# Shaping a minibinder against ribosome-binding factor A

The starting design was an 87-residue, three-helix minibinder aimed at bacterial ribosome-binding factor A. All structures and binding outcomes described here were computed, and none was measured.

Target sequence: MSSKSADKHPYPRSARVNEILREVISDVIVRLEDLDDRLGLLTVTGVETTPDLRHATVFFDSLTPEAKAGLEDRRVQIQGQVNAQTKMKRTPKLDFRIDPAVRSGESVEEIIRRLHAEDEQN

Starting binder sequence: NKDLKEIVEIGENFLEFIEKMFEKKSNPEYYIKGYKHFVELLKRVLKYLEEKYGKDSEEYKEFKKYIEEAEKLLKKYEEKLEKMKAQ

Modelled complex:
Amino acid sequence: MSSKSADKHPYPRSARVNEILREVISDVIVRLEDLDDRLGLLTVTGVETTPDLRHATVFFDSLTPEAKAGLEDRRVQIQGQVNAQTKMKRTPKLDFRIDPAVRSGESVEEIIRRLHAEDEQN
Amino acid sequence: NKDLKEIVEIGENFLEFIEKMFEKKSNPEYYIKGYKHFVELLKRVLKYLEEKYGKDSEEYKEFKKYIEEAEKLLKKYEEKLEKMKAQ
Repeated sequence: MSSKSADKHPYPRSARVNEILREVISDVIVRLEDLDDRLGLLTVTGVETTPDLRHATVFFDSLTPEAKAGLEDRRVQIQGQVNAQTKMKRTPKLDFRIDPAVRSGESVEEIIRRLHAEDEQN
Repeated sequence: NKDLKEIVEIGENFLEFIEKMFEKKSNPEYYIKGYKHFVELLKRVLKYLEEKYGKDSEEYKEFKKYIEEAEKLLKKYEEKLEKMKAQ
């Protein structure tokens, strides 16, 4: 570190990019929520980029099919606004997915429902 | 039990995601809280096993042990997160 905690990158490069993108993408999406009723209220929980910065997955705590369709229809618009705000040399192509933590919980709840259905057959 | 093995596999995949976040020095706090919720879901499965098979069954005993190990890992992750925040 060339100075105290003022060293630009105390985290690996990908982790720093992920944090920047999460904040910027959240801001862009909040502004779009007033323009597209399909989006509803979206919360970005994380962003994971590929090492070459060509792709990024955006995770949400809730993502209905309608919201995903709205985000996909606006993907180029979102990417342009991200590029304008981050001044990155390259803006990654965005993919929109439900958060792994939420998906894991939903999968276990489905198993619980299946277990109870088996009992009712007896 | 196939359903119990599936639940364990879901949990292992979740843990792998958290471990990768620590390796990347990403902020895992949200996902650790999500894993805490996942452990609470495991307790609902344990209650089902108790009601169906009883506390003396191998299904109940083995799954209870799995939950105890999951709680131990969760505590470990929470402590590791606090150390990261203190740095």

The binder's first two helices lay along the target helix running from Pro100 to Asp119. Binder Ile7, Ile10, Phe14, Phe38, Leu41 and Val45 supplied much of the packing, while Asp3 and Glu6 paired with target Arg114, and Tyr48 and Lys52 with target Asp119. The loop joining the two helices sat near the target's N-terminal region and the strand carrying Thr45 and Glu48.

## The loop between the first two helices

For the first variant, with binder lysine 25 changed to alanine, binding to the target probably improved. The lysine had rested against target Pro12, whereas the alanine only grazed Glu48. Shedding a long, flexible side chain may have let the loop settle. This became the running best.

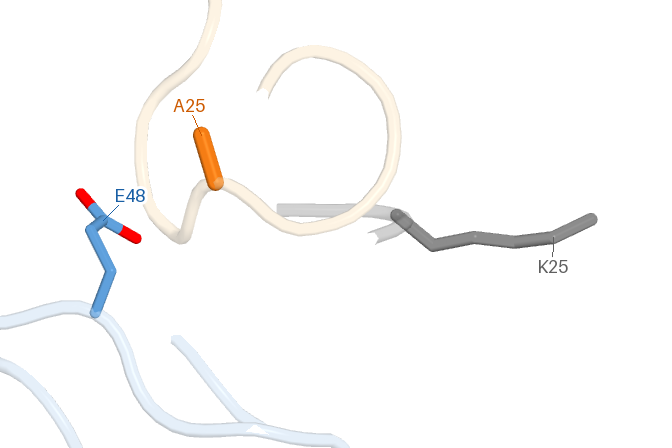
Lysine 25 to alanine near target Glu48, with the old side chain gray, the new one orange and target residues blue. These views use one predicted model apiece and draw its polar contacts as dashes; some don't hold up in repeat predictions, and the text doesn't count them.

With serine 26 to isoleucine, glutamate 29 to tyrosine and tyrosine 31 to isoleucine in place, the binder appeared in the model to underperform the running best. Ser26 had touched target Ala15 and Asn18 and made a backbone hydrogen bond to Glu48, while the other two contributed little contact. No reliable pose emerged and no single edit could be blamed, so all were dropped.

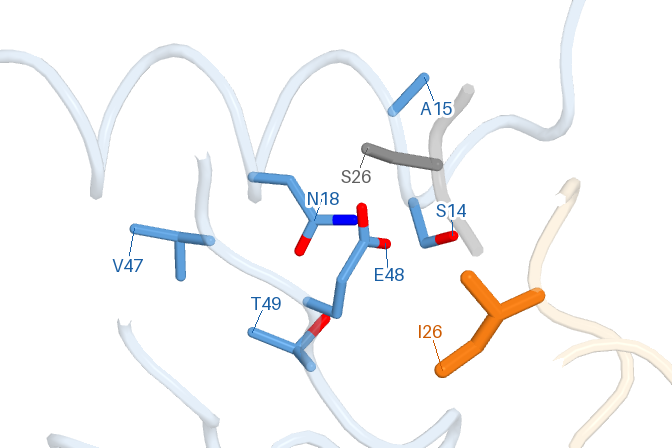
Serine 26 to isoleucine, overlaid on the earlier pose near target Ala15, Asn18 and Glu48.

Once asparagine 27 was changed to isoleucine, the predicted interaction was undermined. Asn27 had no stable target contact, and the variant could not be placed with confidence. A branched, nonpolar residue may have suited the turn poorly, so the asparagine stayed.

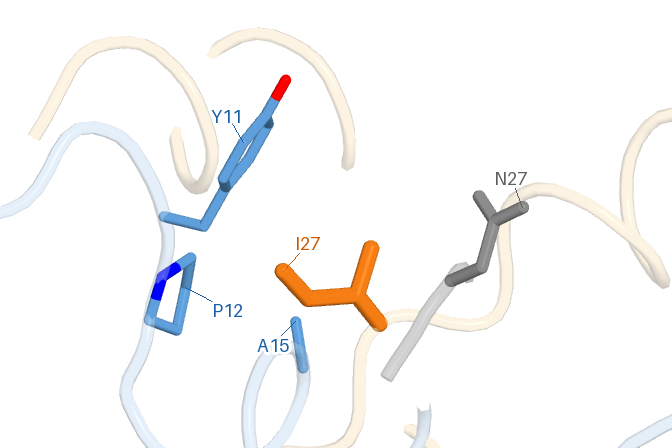
Asparagine 27 to isoleucine near target Tyr11, Pro12 and Ala15.

## The strand edge and the supporting helices

Introducing lysine 20 to arginine in the first helix raised the predicted affinity. The lysine had found no lasting partner, but the arginine formed a salt bridge with target Glu48, probably helped by its longer reach and broad charged tip. The edit was kept.

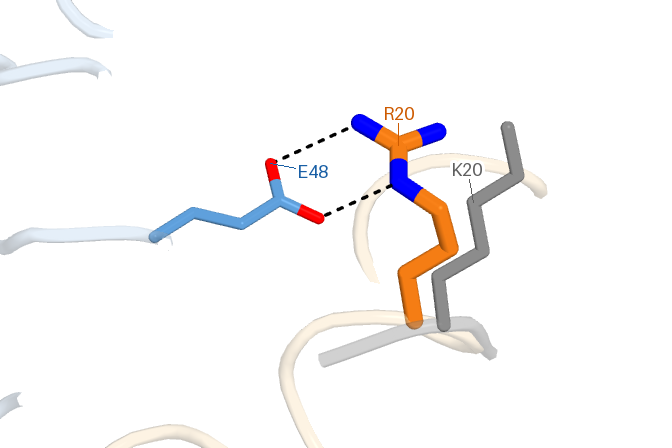
Lysine 20 to arginine beside target Glu48.

The modelled interaction of the methionine 84 to leucine variant gained strength over the running best. Neither side chain held the target from this third-helix position, so the effect was presumably indirect. Binder Asn27 now met target Arg22 and binder Tyr31 hydrogen-bonded to Thr45, although Ser26 left target Glu19. Leu84 was carried forward.

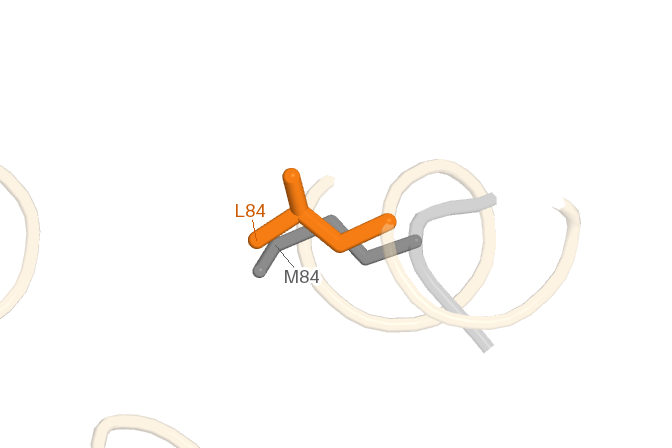
Methionine 84 to leucine, with no target residue close enough to draw.

For the glycine 34 to leucine variant, binding probably deteriorated sharply. This second-helix glycine had skimmed target Ala101, but the leucine made no steady contact and the pose shifted. Binder Phe17 slid off target Phe59 and Pro100, and Arg20 lost its salt bridge. The added bulk apparently did not fit these surroundings, and the edit was set aside.

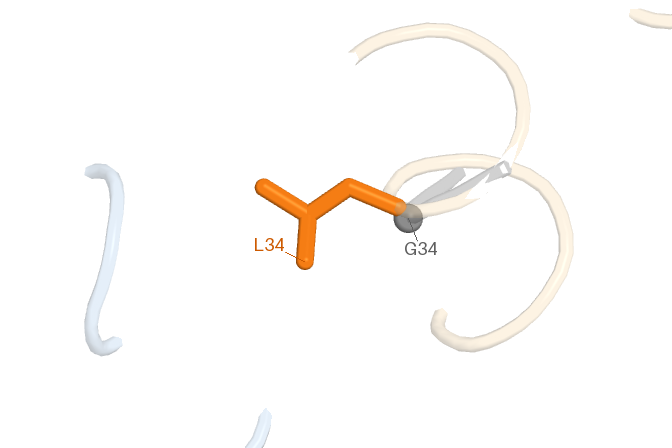
Glycine 34 to leucine, with no target residue in drawing range.

With phenylalanine 22 changed to methionine, the binder was predicted to roughly match the running best. Neither of these hydrophobic first-helix residues engaged the target, and Phe22 remained.

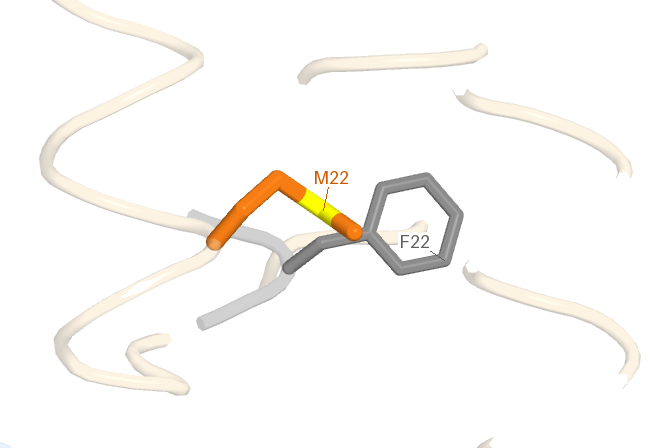
Phenylalanine 22 to methionine, with no target residue near enough to show.

Once arginine 20 was returned to lysine, the computed interaction was severely undermined. The salt bridge to target Glu48 vanished, as did hydrogen bonds from binder Asn27 and Tyr31 to the Thr45 backbone. Positive charge alone was evidently not enough, and Arg20 stayed.

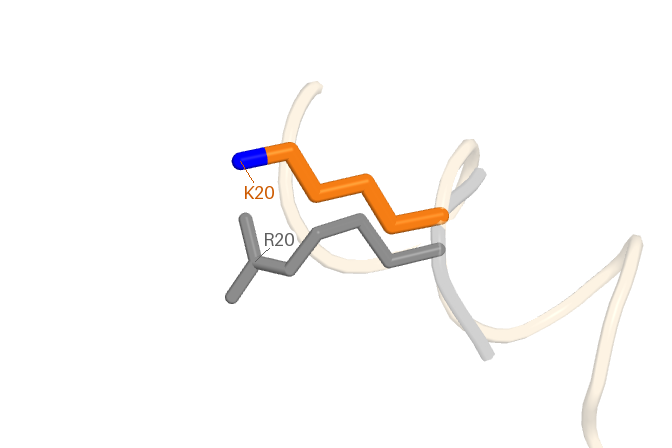
Arginine 20 to lysine, with no target residue close enough to draw.

## Along the target's C-terminal helix

Introducing leucine 41 to glutamine greatly lowered the predicted affinity. From the second helix, the leucine had covered target Gly105, Val108 and Glu109. Glutamine kept the Val108 contact and hydrogen-bonded to Glu109, but binder Ile10 lost Val108. A new polar bond seemed a poor trade for nonpolar packing, and Leu41 was retained.

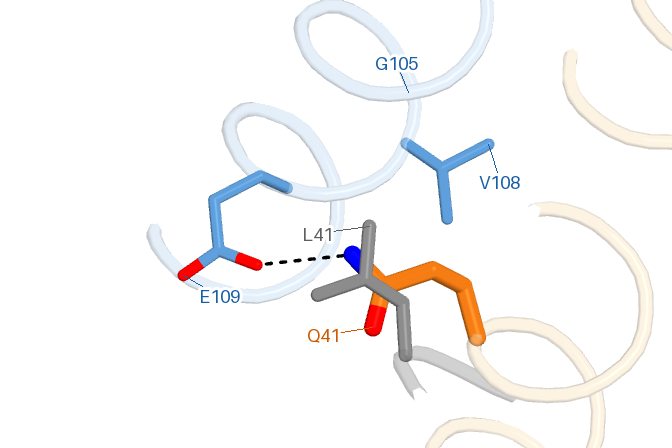
Leucine 41 to glutamine against target Gly105, Val108 and Glu109.

The modelled interaction of the isoleucine 7 to tryptophan variant lost much strength against the running best. Ile7 had nestled against target Val108 and Ile111, while the variant had no dependable pose. The large ring was probably too bulky between the helices, so it was discarded.

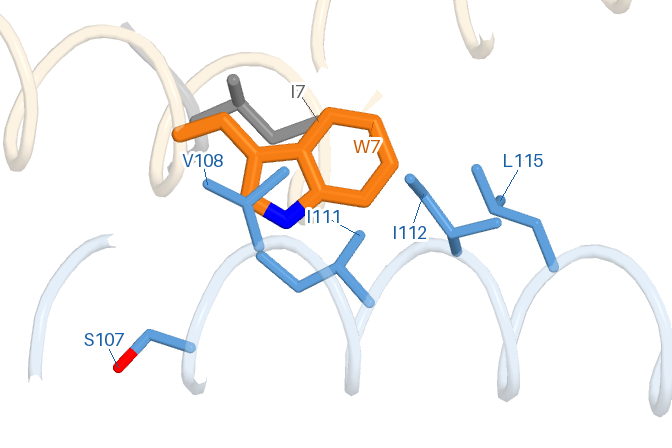
Isoleucine 7 to tryptophan, overlaid on the earlier pose near target Val108 and Ile111.

For the phenylalanine 14 to tyrosine variant, binding probably deteriorated a great deal. Both rings lay against target Ala101 and Ser104, but binder Asn27 lost Arg22 and Thr45, and Tyr31 lost its packing on Asp99. The extra hydroxyl gained no hydrogen bond to the target and may have nudged the binder aside. It was not kept.

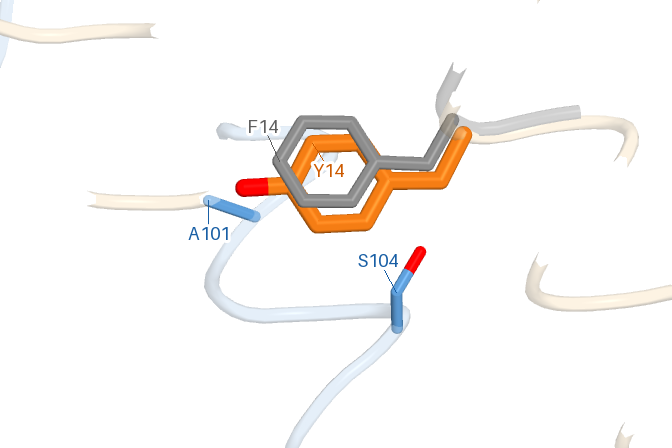
Phenylalanine 14 to tyrosine beside target Ala101 and Ser104.

With phenylalanine 14 changed to serine, the binder appeared to fall far below the running best in the prediction, and its placement became uncertain. A small polar residue likely left Ala101 and Ser104 uncovered. Taken with the previous step, this suggested a site preferring nonpolar bulk. Phe14 stayed.

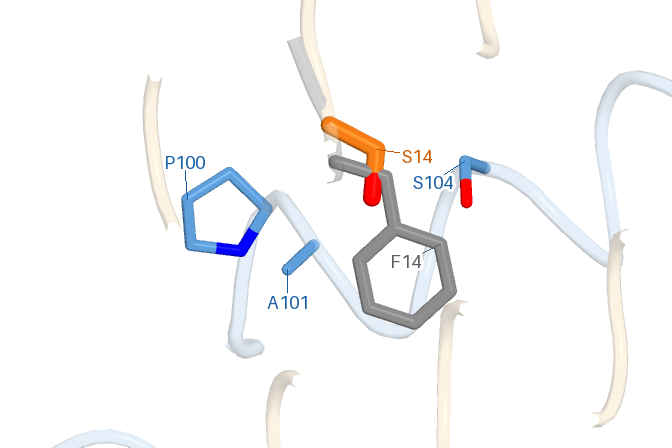
Phenylalanine 14 to serine near target Pro100, Ala101 and Ser104.

## The loop and its flanking helices

Once lysine 24 to leucine, serine 26 to valine and arginine 44 to glutamate were made, the predicted interaction was preserved at about the level of the running best. Position 24 only brushed target Ala15 and Asn18 in either form. Val26 settled against Asn18, while Glu44 loosened the contact with target Ile112. Gains and losses may have cancelled, and the set was not adopted.

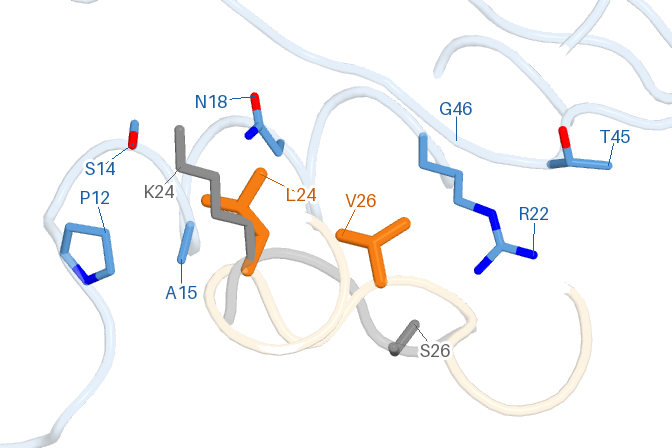
Lysine 24 to leucine and serine 26 to valine near target Ser14, Ala15 and Asn18.

Introducing arginine 20 to tyrosine lowered the predicted affinity steeply. The ring still touched target Glu48 but could not form a salt bridge, and binder Asn27 and Tyr31 again lost their bonds to the Thr45 backbone. Arginine, which apparently offered both reach and charge, was retained.

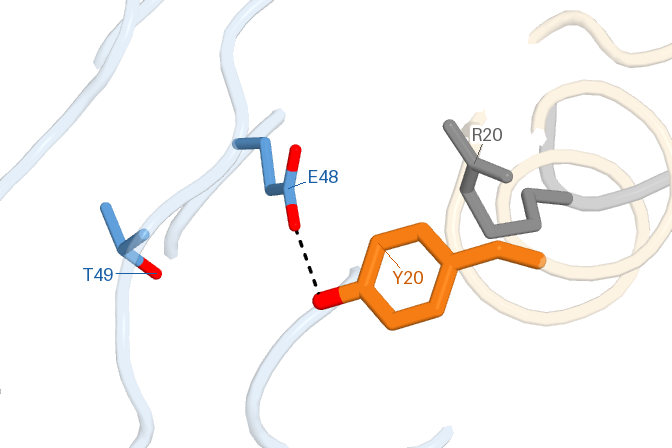
Arginine 20 to tyrosine beside target Glu48 and Thr49.

The variant combining phenylalanine 14 to leucine, serine 26 to valine and glycine 34 to leucine gained predicted binding strength over the running best. Leu14 kept the contacts with target Ala101 and Ser104, and Leu34 now packed against Ala101. Where Ser26 had grazed Glu19, Val26 fitted against Asn18, Gly46, Val47 and Glu48.

Leu34 had fared badly alone, so the smaller residue at 14 may have made room for it, although no variant tested that pair separately. All three edits were carried forward.

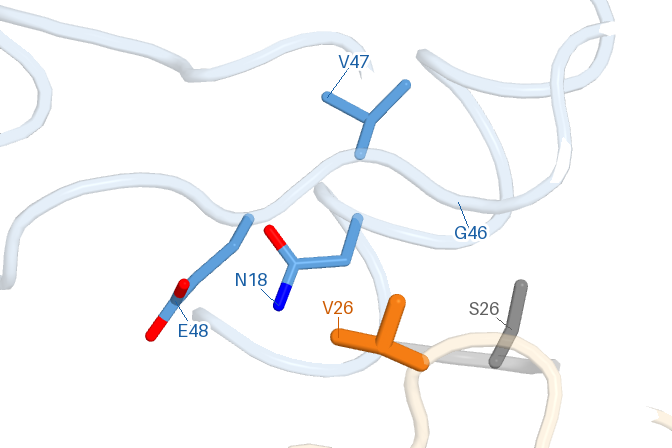
Serine 26 to valine against target Asn18, Gly46, Val47 and Glu48.

For the proline 28 to valine variant, binding probably deteriorated. The proline's light touch on target Tyr11 disappeared, along with the packing of binder Leu84 on Tyr11 and of Arg20 on Glu48. Proline's rigidity may have steadied the start of the second helix, and it was left in place.

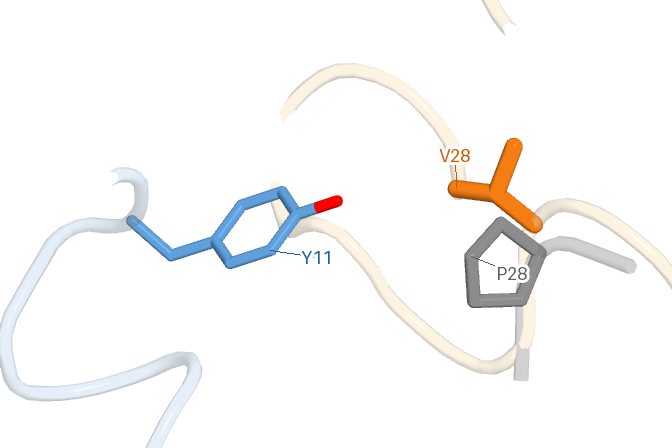
Proline 28 to valine near target Tyr11.

With lysine 24 changed to leucine on its own, the binder appeared in the model to badly underperform the running best. By now Lys24 made a salt bridge with target Glu48 and a backbone hydrogen bond to Asn18, and leucine kept only packing on Glu48. The same edit had been tolerated in a group when Lys24 had little contact, so its cost seemed to depend on context. The lysine stayed.

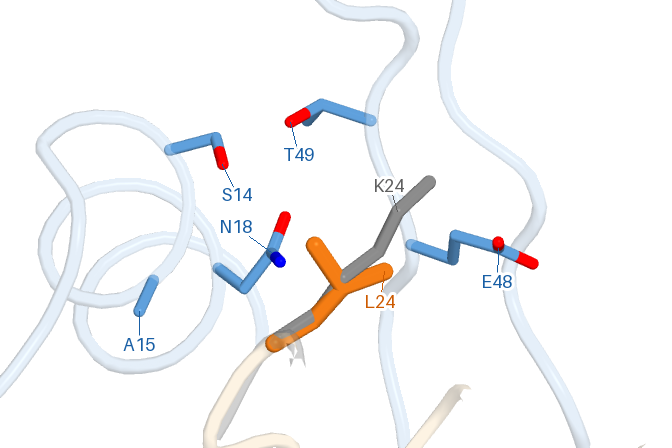
Lysine 24 to leucine near target Asn18 and Glu48.

Once tyrosine 31 was changed to histidine, the computed interaction was heavily undermined. The tyrosine had hydrogen-bonded to target Thr45 and Asp99 and leaned on Ala101. Histidine kept the Asp99 bond but only touched Thr45 and lost Ala101, perhaps because it was too short to span the site. Tyr31 was retained.

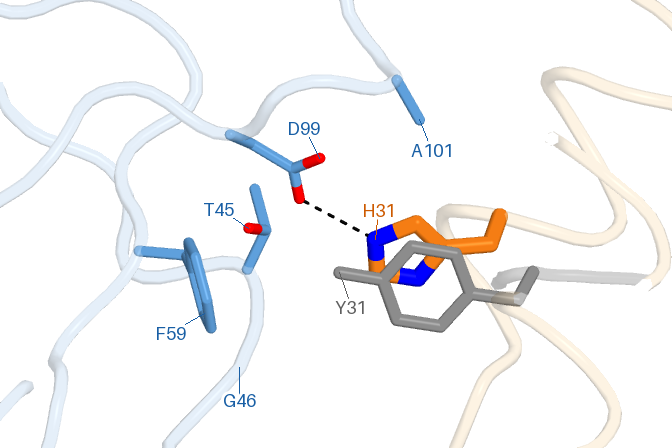
Tyrosine 31 to histidine among target Thr45, Asp99 and Ala101.

Introducing asparagine 13 to glutamate, alanine 25 to glycine and alanine 70 to arginine sharply lowered the predicted affinity. Positions 13 and 70 had no steady target contact before or after. Glycine gave up the packing of Ala25 on target Tyr11 and Ala15 and may have loosened the loop, but its share of the loss could not be isolated. None was kept.

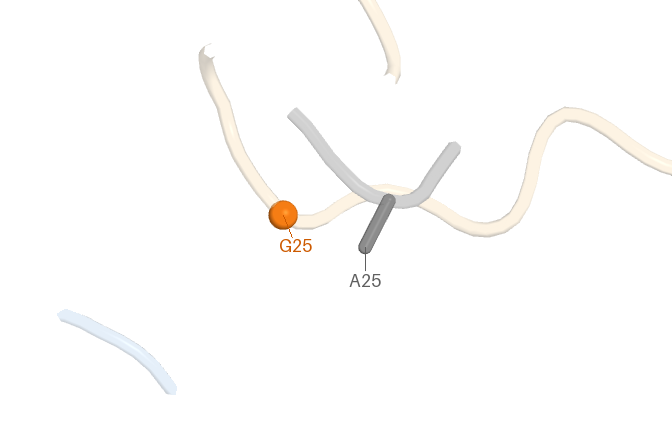
Alanine 25 to glycine, with no target residue in drawing range.

## The whole interface

The best design overall carried Leu14, Arg20, Ala25, Val26, Leu34 and Leu84. It was predicted to bind far better than the start, with a confidently modelled interface.

Final binder sequence: NKDLKEIVEIGENLLEFIERMFEKAVNPEYYIKLYKHFVELLKRVLKYLEEKYGKDSEEYKEFKKYIEEAEKLLKKYEEKLEKLKAQ

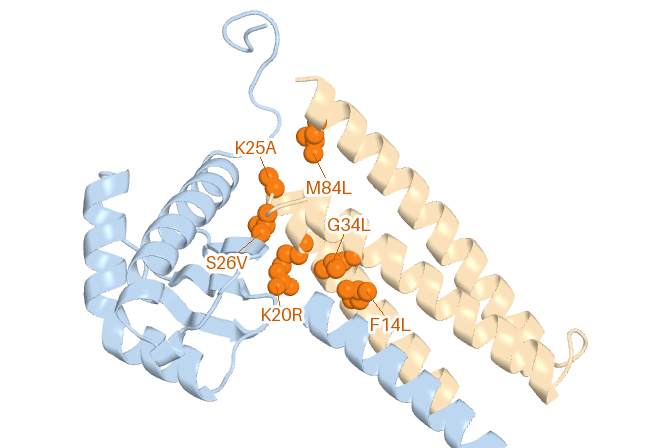
The final complex, with the target pale blue, the binder pale orange and the changed side chains as orange spheres.

Along the target helix from Ala101 to Ile112, the predictions favored fitted nonpolar side chains, notably binder Ile7, Leu41 and Leu14 alongside Leu34. Salt bridges to target Arg114 and Asp119 persisted beside this patch, though they were never tested. At the strand, the models favored binder Arg20 and Lys24 pairing with Glu48, and Tyr31 bridging Thr45 and Asp99. Around the loop they preferred compact Ala25 and Val26, with Asn27 and Pro28 intact and Leu84 nearby.

The predictions argued against polar residues at binder positions 14 and 41, a large ring at 7, giving up the charges facing target Glu48, and adding bulk at 34 without adjusting the residues around it.